# Reshaping a Minibinder Against a Pyridoxamine 5'-Phosphate Oxidase Family Protein

Target sequence: MLTKKFKETLEYEGSVSLTSWGSDNHPHVTGTWISYLHLTNDERILAPAAGMHYLEEDIKVNDTIYLMLGVREVEGKNGYQGIGFRVSAKAKLISSGPDYAMMKEKYPFLRAVLELTPLEVEQLL

Starting binder sequence: SSLQEILEELFEYMEKVIEELKKDPVFQRRLNKYKGTPEANEKLFKELREQARDDIREYLSENPDDSEEKRLKYVKDKVEFVGKSLLLQ

Modelled complex:
């Protein structure tokens, strides 16, 4: 599911959009940075979940979210200088356990971890 | 030192971290890319200070016995996270 190209992309910095919906009649878009994404050995993505109020409410109703991310430093399709991905994932907030403890050590300010379990990863560039 | 004195020291450290963030070439490039006007830049730093001060107060009240090292790390990580997050708002 998570290719070598996807993992290579996470070694560089860029913005990440997260799209959620379900709690009201609007889609909600928030952002984070690639440097806040932590890839687990079992191919989940962890991120600090501070200040994502709409996403937190949306995933109570619809726990599927979409991510968009990309960087210029990694070569994409057909020799293009840049790569991009669309990810659909199941999203969950965790506030205890070893993944939470590890993330809390990295980010003492967090009160919850956004856990993403990829469903589909599409390379767009 | 009293908790109030510690809080004021943490606010002074917060200001130092903000000034270092302003001098960081990577942050400056992103500030220019995502904000880039004097008004938007000033708004970002005003919001950063407001959020960080509130969170530092709460942190210290919940963790009065943390070491100085832990407190300074909290402040640095908090300021950097909020600053970077505000770039995307």

The target is a pyridoxamine 5'-phosphate oxidase family protein from Bacillota, and the binder is a helical protein of 89 residues. The site includes two largely nonpolar patches on the target, one around W33 and its strand neighbors S15, G31 and T32, the other formed by Y36, P48, A50, P108 and F109. Charged target residues such as E13 and R111 border them. Binder helix 4 spans both patches, with help from helices 2 and 3.

All structures and binding effects described here are computed, with none measured. Each mutant is made from, and compared with, the best design so far, called the incumbent. Edits are always to the binder.

## 1. E58→D and L88→Q

Binder E58, in helix 3, forms a salt bridge with target R111. L88, in helix 4, rests against target S15, G31, T32 and W33. If both edits are introduced, the predicted verdict for binding is severe impairment, so the starting design stays.

The mutant cannot be placed reliably on the target. A shorter acid may miss the arginine, and a polar amide may suit the tryptophan patch poorly, but the two effects cannot be separated.

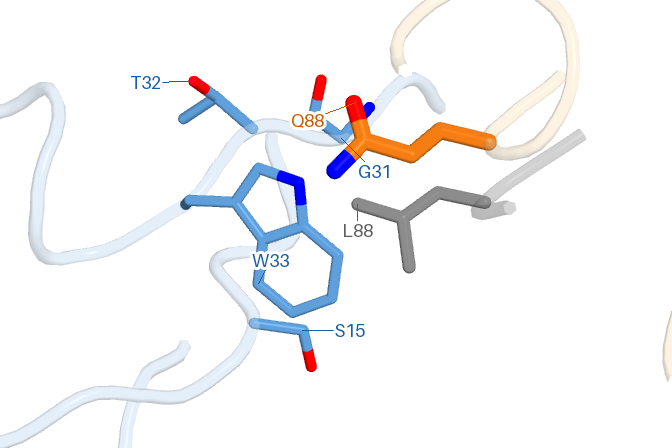
L88→Q, with the old side chain in gray, the new one in orange, and target S15, G31, T32 and W33 in blue. Each close-up shows one of several predicted models, with close polar atoms joined by dashes; only those that persist from model to model count as bonds in the text.

## 2. K78→L and S85→Q

In helix 4, K78 lies against target F109, while S85 only grazes target W33. Against the incumbent, the advantage in predicted binding goes to the mutant by a wide margin, and both edits are carried forward.

Q85 hydrogen-bonds to the backbone of target A50 and contacts target M52, whereas L78 just brushes target A50 and F109. The binder shifts, giving up some contacts with target W33 and P108 as its Q51 reaches the backbone of target M52 and H53. Glutamine's longer reach and the removal of a charge beside a phenyl ring may both help.

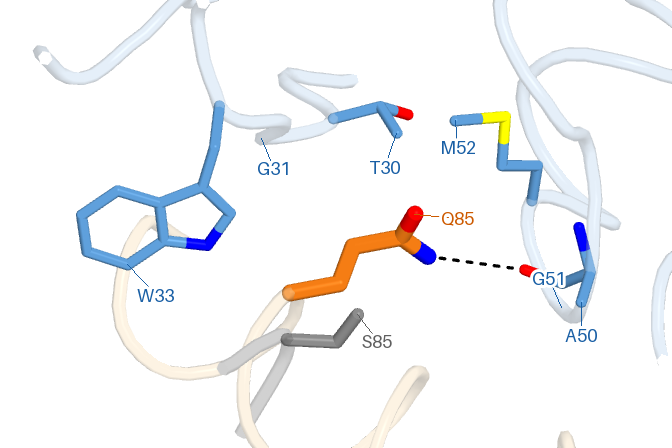
S85→Q beside target W33, A50, G51 and M52.

## 3. K84→L and Q85→Y

K84, in helix 4, leans on target W33 and makes a backbone hydrogen bond to it, while Q85 engages target A50 and M52. Binding after these edits is predicted to be sharply reduced, and the incumbent stays.

L84 keeps those contacts and adds target Y36, and Y85 bonds to the backbone of target G51. The binder shifts, and its Q51 lets go of the target loop from G51 to H53. The bulky tyrosine may displace that network, though the lost lysine could also matter.

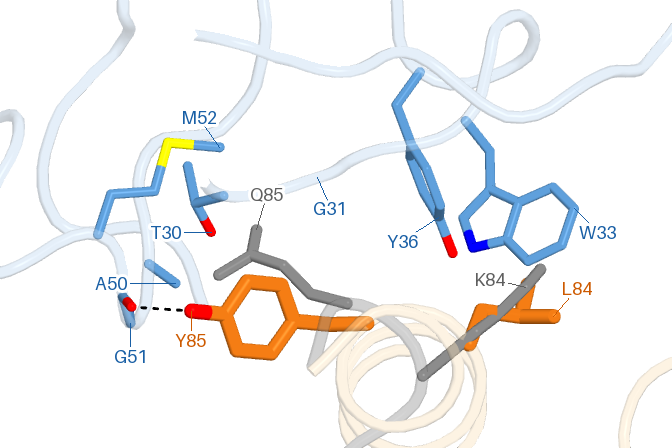
K84→L and Q85→Y with target W33, Y36, A50, G51 and M52.

## 4. Q28→M and F81→Y

Q28, in helix 2, has no lasting target contact. F81, in helix 4, sits among target Y36, P48, A50 and F109. The mutant is modelled as a much worse binder than the incumbent and is set aside.

Y81 keeps the same neighbors and M28 stays off the interface, but binder Q51, D54 and V82 lose contacts with target M52, H53 and A50, respectively. The added hydroxyl may be awkward in this particular pose, or methionine may act indirectly.

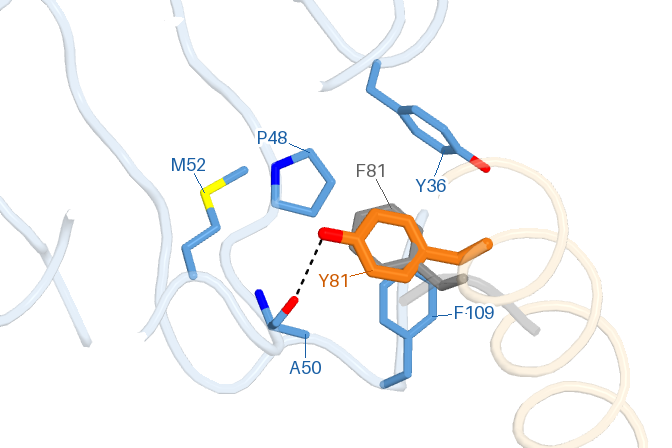
F81→Y among target Y36, P48, A50 and F109.

## 5. E47→G and Q51→N

In helix 3, E47 skims target Y54. Q51 touches target G51 and H53 and hydrogen-bonds to the backbone of target M52 and H53. With these edits, the computed verdict is a large impairment of binding, and neither is kept.

N51 retains only target G51, G47 makes no stable contact, and binder D54 and D55 lose their hold on target H53. Asparagine is probably too short to make the same hydrogen bonds, and glycine may loosen the helix.

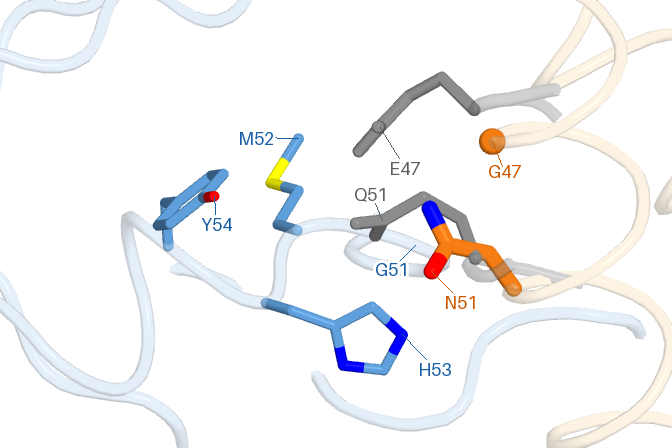
E47→G and Q51→N near target G51, M52, H53 and Y54.

## 6. D77→Q and E80→I

In helix 4, D77 touches target F109, and E80 has no consistent partner. Set against the incumbent, the mutant has the advantage in predicted binding and replaces it.

Q77 covers target P108 and F109, and I80 lightly meets target Y36. The pose shifts: binder Q51 releases its target loop, R30 returns to target W33, and K73 gains a salt bridge and a hydrogen bond with target E105. Removing acidic groups beside a nonpolar patch plausibly favors this arrangement.

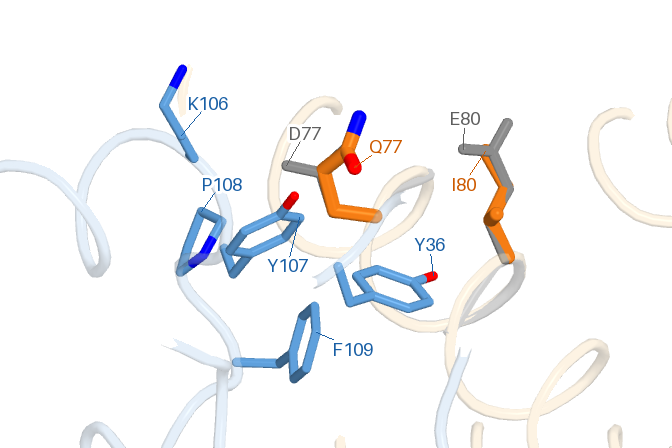
D77→Q and E80→I near target Y36, P108 and F109, with the old binder laid onto the new pose.

## 7. R30→F and F81→Y

R30, in helix 2, lies against target E13 and W33, and F81 contacts target Y36, A50 and F109. Binding after these edits is predicted to improve, and both are carried forward.

F30 spreads over target E13, G14 and W33, while binder V26 reaches target E13 and R29 forms a salt bridge with target E73. Y81 rests on target Y36 and F109, with a backbone hydrogen bond to the former. The same tyrosine edit was part of a loss in mutant 4. Either the changed pose accommodates it, or the aromatic surface of F30 outweighs its cost.

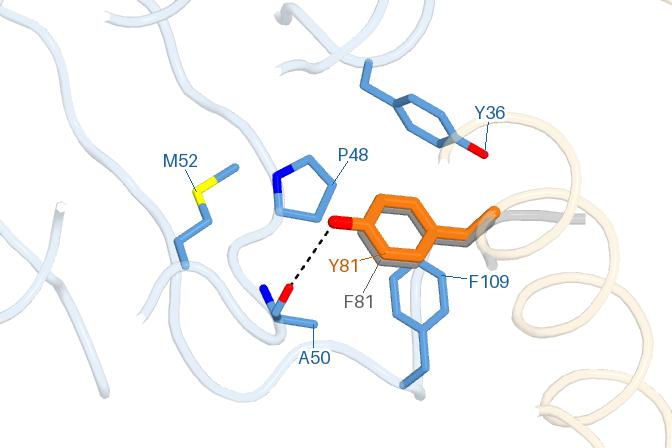
F81→Y with target Y36, P48, A50 and F109.

## 8. Y74→I and Y81→E

In helix 4, Y74 covers target P108 and F109, and Y81 spans target Y36 and F109. The mutant is predicted to be a far worse binder than the incumbent, which stays.

No dependable bound arrangement emerges. Both aromatic rings are gone, and a carboxylate is probably costly to bury in this nonpolar patch.

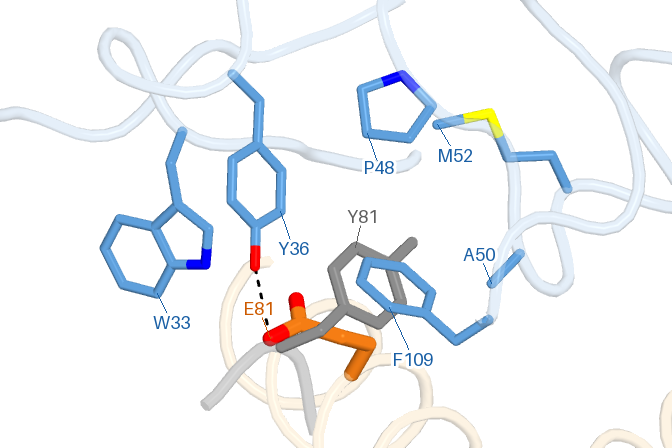
Y81→E with target W33, Y36, P48 and F109.

## 9. Y74→I and L78→V

Y74 lies over target P108 and F109, and L78 now also presses on that phenylalanine. If these edits are made, the predicted verdict is greatly impaired binding, so both are dropped.

I74 reaches only target P108, although V78 still meets target F109. Binder K73 loses its salt bridge and Y81 its backbone hydrogen bond, and a new bridge from E58 to target R111 does not compensate. Both replacements are smaller and β-branched, which may thin the packing and destabilize helix 4.

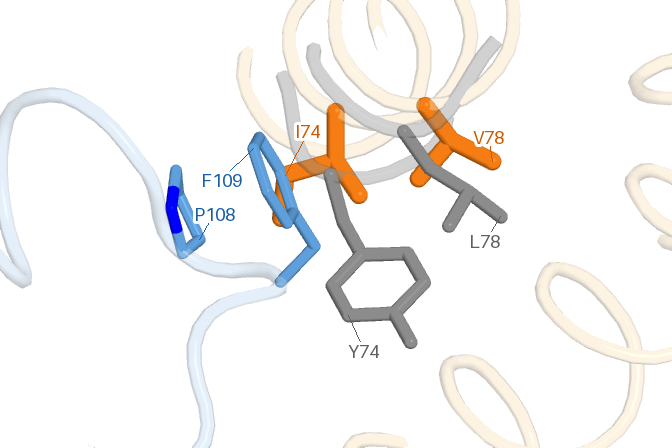
Y74→I and L78→V beside target P108 and F109.

## 10. Y34→F and L78→M

Y34, in helix 2, hydrogen-bonds to target S15 and leans on target W33, while L78 contacts target F109. Mutant against incumbent is roughly a tie in computed binding, so the incumbent remains.

F34 loses the hydrogen bond but stays on the tryptophan, and M78 keeps the phenylalanine contact. The hydroxyl at binder position 34 therefore seems dispensable.

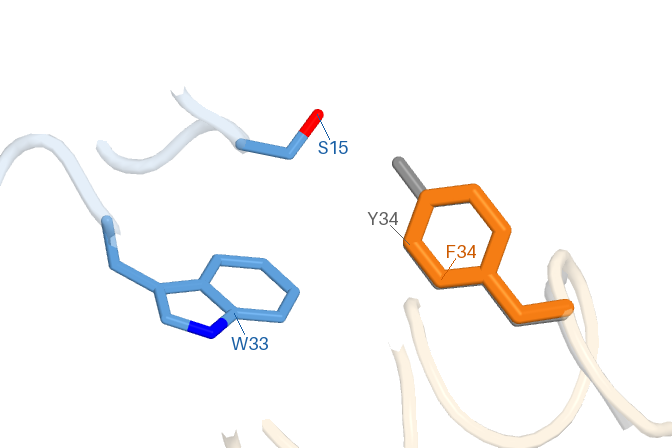
Y34→F beside target S15 and W33.

## 11. L78→A and I80→E

L78 sits against target F109, and I80 has a glancing contact with target Y36. Predicted binding after these edits is essentially unchanged, and they are not adopted.

A78 and E80 touch those partners only lightly, and binder E58 gains a salt bridge with target R111. Neither position appears to need a large hydrophobic side chain, unless the new bridge masks a loss.

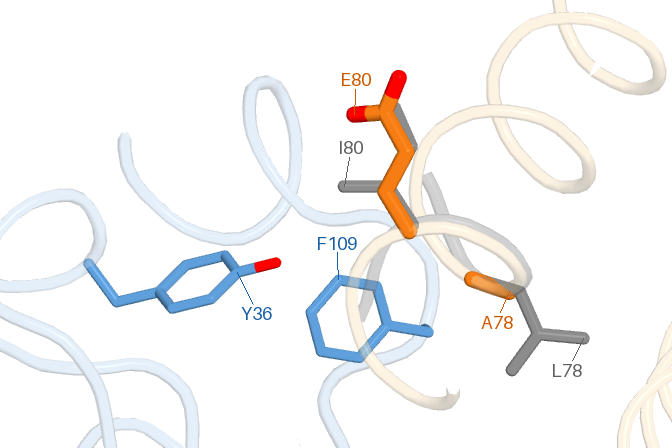
L78→A and I80→E near target Y36 and F109.

## 12. K84→L and L87→W

K84 now forms a salt bridge with target E13, a hydrogen bond to target S35 and a backbone hydrogen bond to target W33, while lying along target W33 and Y36. L87, a turn further along helix 4, also meets target W33. The mutant is expected to bind far more weakly than the incumbent and is discarded.

L84 touches target T32 and W33 without any of the polar bonds, and W87 finds no steady partner. The binder shifts, and helix 2 loses contacts with target E13 and E73. Leucine cannot supply lysine's charged tip, and tryptophan may be too large for its place.

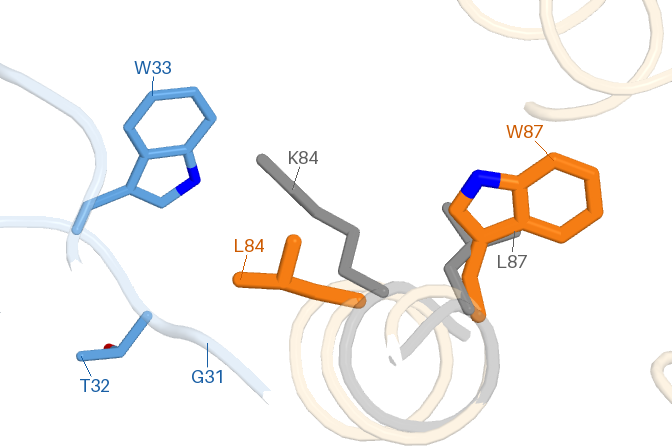
K84→L and L87→W near target G31, T32 and W33, with the old binder laid onto the new pose.

## 13. K43→E and Q77→A

K43, in helix 3, makes no persistent target contact, while Q77 rests on target P108 and F109. With both edits, the modelled verdict is no appreciable change in binding, and the incumbent stays.

E43 remains unengaged and A77 keeps target F109, but binder positions 73 and 77 both lose target P108. Those contacts apparently contribute little.

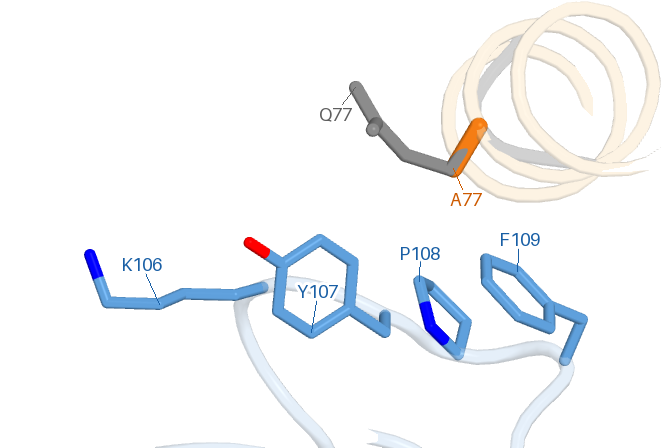
Q77→A beside target K106, Y107, P108 and F109.

## 14. Q77→A and L78→M

Q77 and L78 share target F109, and Q77 also reaches target P108. In predicted binding, this mutant and the incumbent are about even, so nothing is carried forward.

A77 still meets target F109, while M78 only grazes it. Binder K73 leaves target P108, and Y81 loses its backbone hydrogen bond to target Y36, which suggests that this bond is not essential.

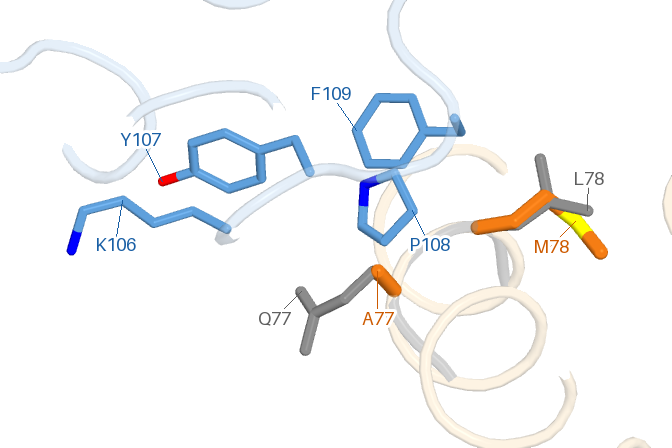
Q77→A and L78→M with target P108 and F109.

## 15. Y81→M and L88→Y

Y81 lies against target Y36 and F109, and L88 fits against target G31, T32 and W33. Binding after these edits is computed to fall steeply, and the incumbent holds.

The mutant's position on the target is uncertain, so contacts cannot explain the result. Methionine lacks a flat ring, and tyrosine may crowd the target strand.

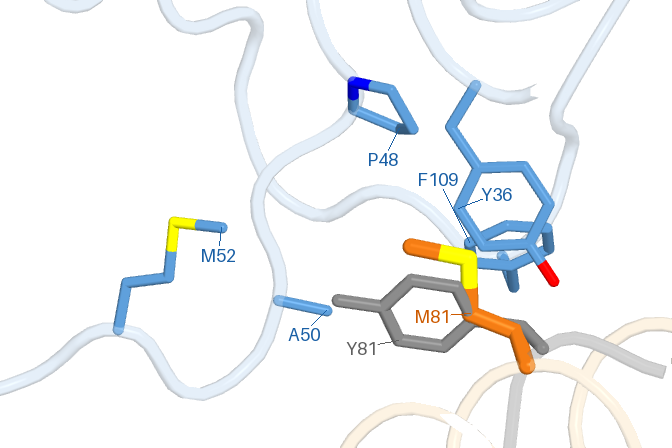
Y81→M with target Y36, P48, A50 and F109.

## 16. Q85→R and L87→K

In the incumbent, Q85 hydrogen-bonds to the backbone of target G31, and L87 leans on target W33. The mutant is predicted to be a much poorer binder and is not retained.

R85 keeps that bond, adds another to the backbone of target G51, and touches target T32 and M52. K87, however, leaves the tryptophan, and helix 2 loses contacts with target E13 and E73. These losses may outweigh the arginine's gains, since extra contacts at one position need not improve the whole interface.

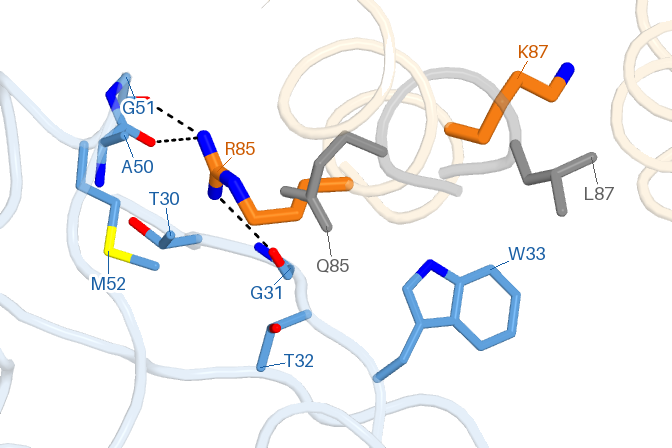
Q85→R and L87→K near target G31, T32, W33, G51 and M52.

## 17. L78→P and L87→Y

These leucines contact target F109 and W33, respectively. If both are replaced in this way, the predicted verdict is a severe loss of binding, and the incumbent stays.

No trustworthy bound structure results. Position 78 tolerates alanine and methionine, but proline lacks a backbone amide hydrogen and probably disrupts helix 4. Tyrosine at position 87 may add a steric cost.

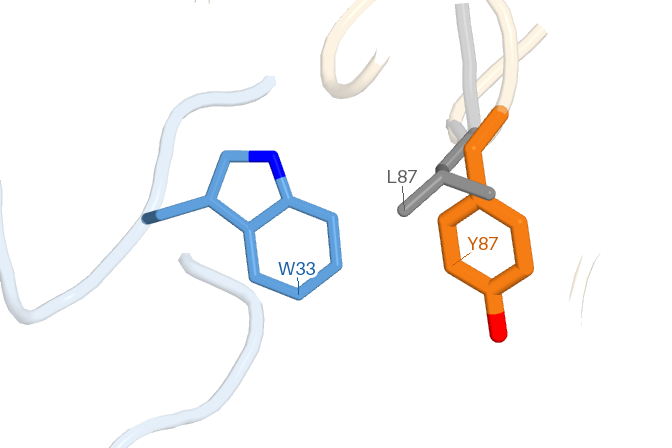
L87→Y with target W33.

## 18. F30→A and Y81→L

F30 covers target E13, G14 and W33, while Y81 contacts target Y36 and F109. The advantage in predicted binding goes decisively to the incumbent, which is kept.

The mutant has no well-defined placement on the target. Removing an aromatic ring from each patch probably leaves too little complementary surface, though the share of each edit is unknown.

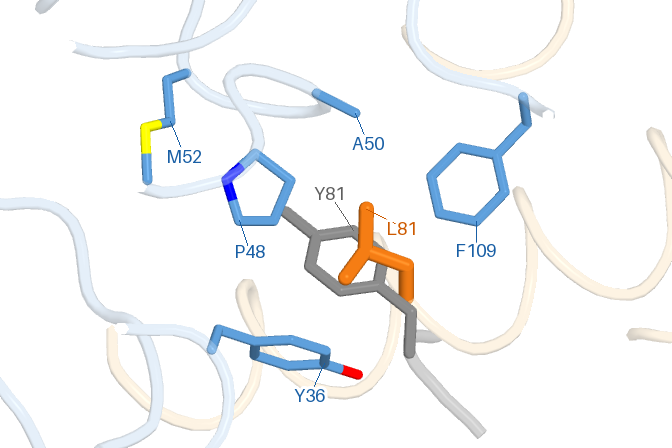
Y81→L with target Y36, P48, A50 and F109.

## What the target wants from a binder

The best design overall is mutant 7, which is predicted to bind far better than the start. It carries R30→F, D77→Q, K78→L, E80→I, F81→Y and S85→Q.

Final binder sequence: SSLQEILEELFEYMEKVIEELKKDPVFQRFLNKYKGTPEANEKLFKELREQARDDIREYLSENPDDSEEKRLKYVKQLVIYVGKQLLLQ

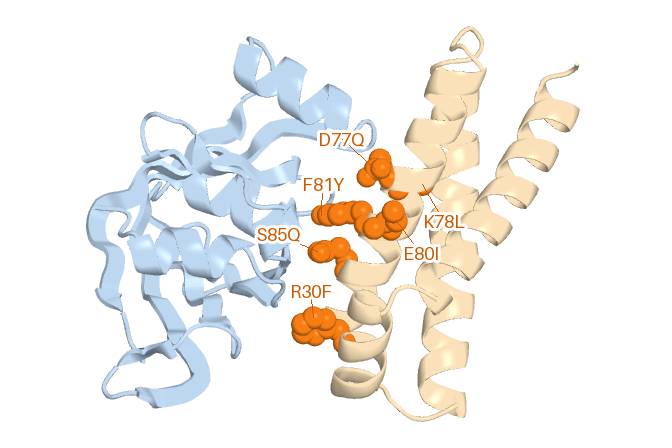
The whole final complex, with the target in pale blue, the binder in pale orange, and side chains that differ from the start as orange spheres.

Because the edits come in pairs, preferences at single positions are inferences. The predictions favor an intact helix 4 that presents aromatic rings at binder positions 74 and 81 to the patch of target Y36, P108 and F109. Around target W33, they favor leucines at binder positions 87 and 88 and aromatic rings at 30 and 34.

The favored polar contacts center on binder K84, whose aliphatic stem lies along aromatic rings while its charge pairs with target E13. Binder Q85 offers a neutral amide to the target backbone, and R29 and K73 form salt bridges with target E73 and E105. Binder positions 77, 78 and 80 are more forgiving, accepting alanine at the first two and glutamate at the last.

The predictions disfavor proline in helix 4, nonaromatic replacements at binder positions 74 and 81, leucine at 84, tyrosine or arginine at 85, and polar or bulky aromatic substitutes for the leucines at 87 and 88.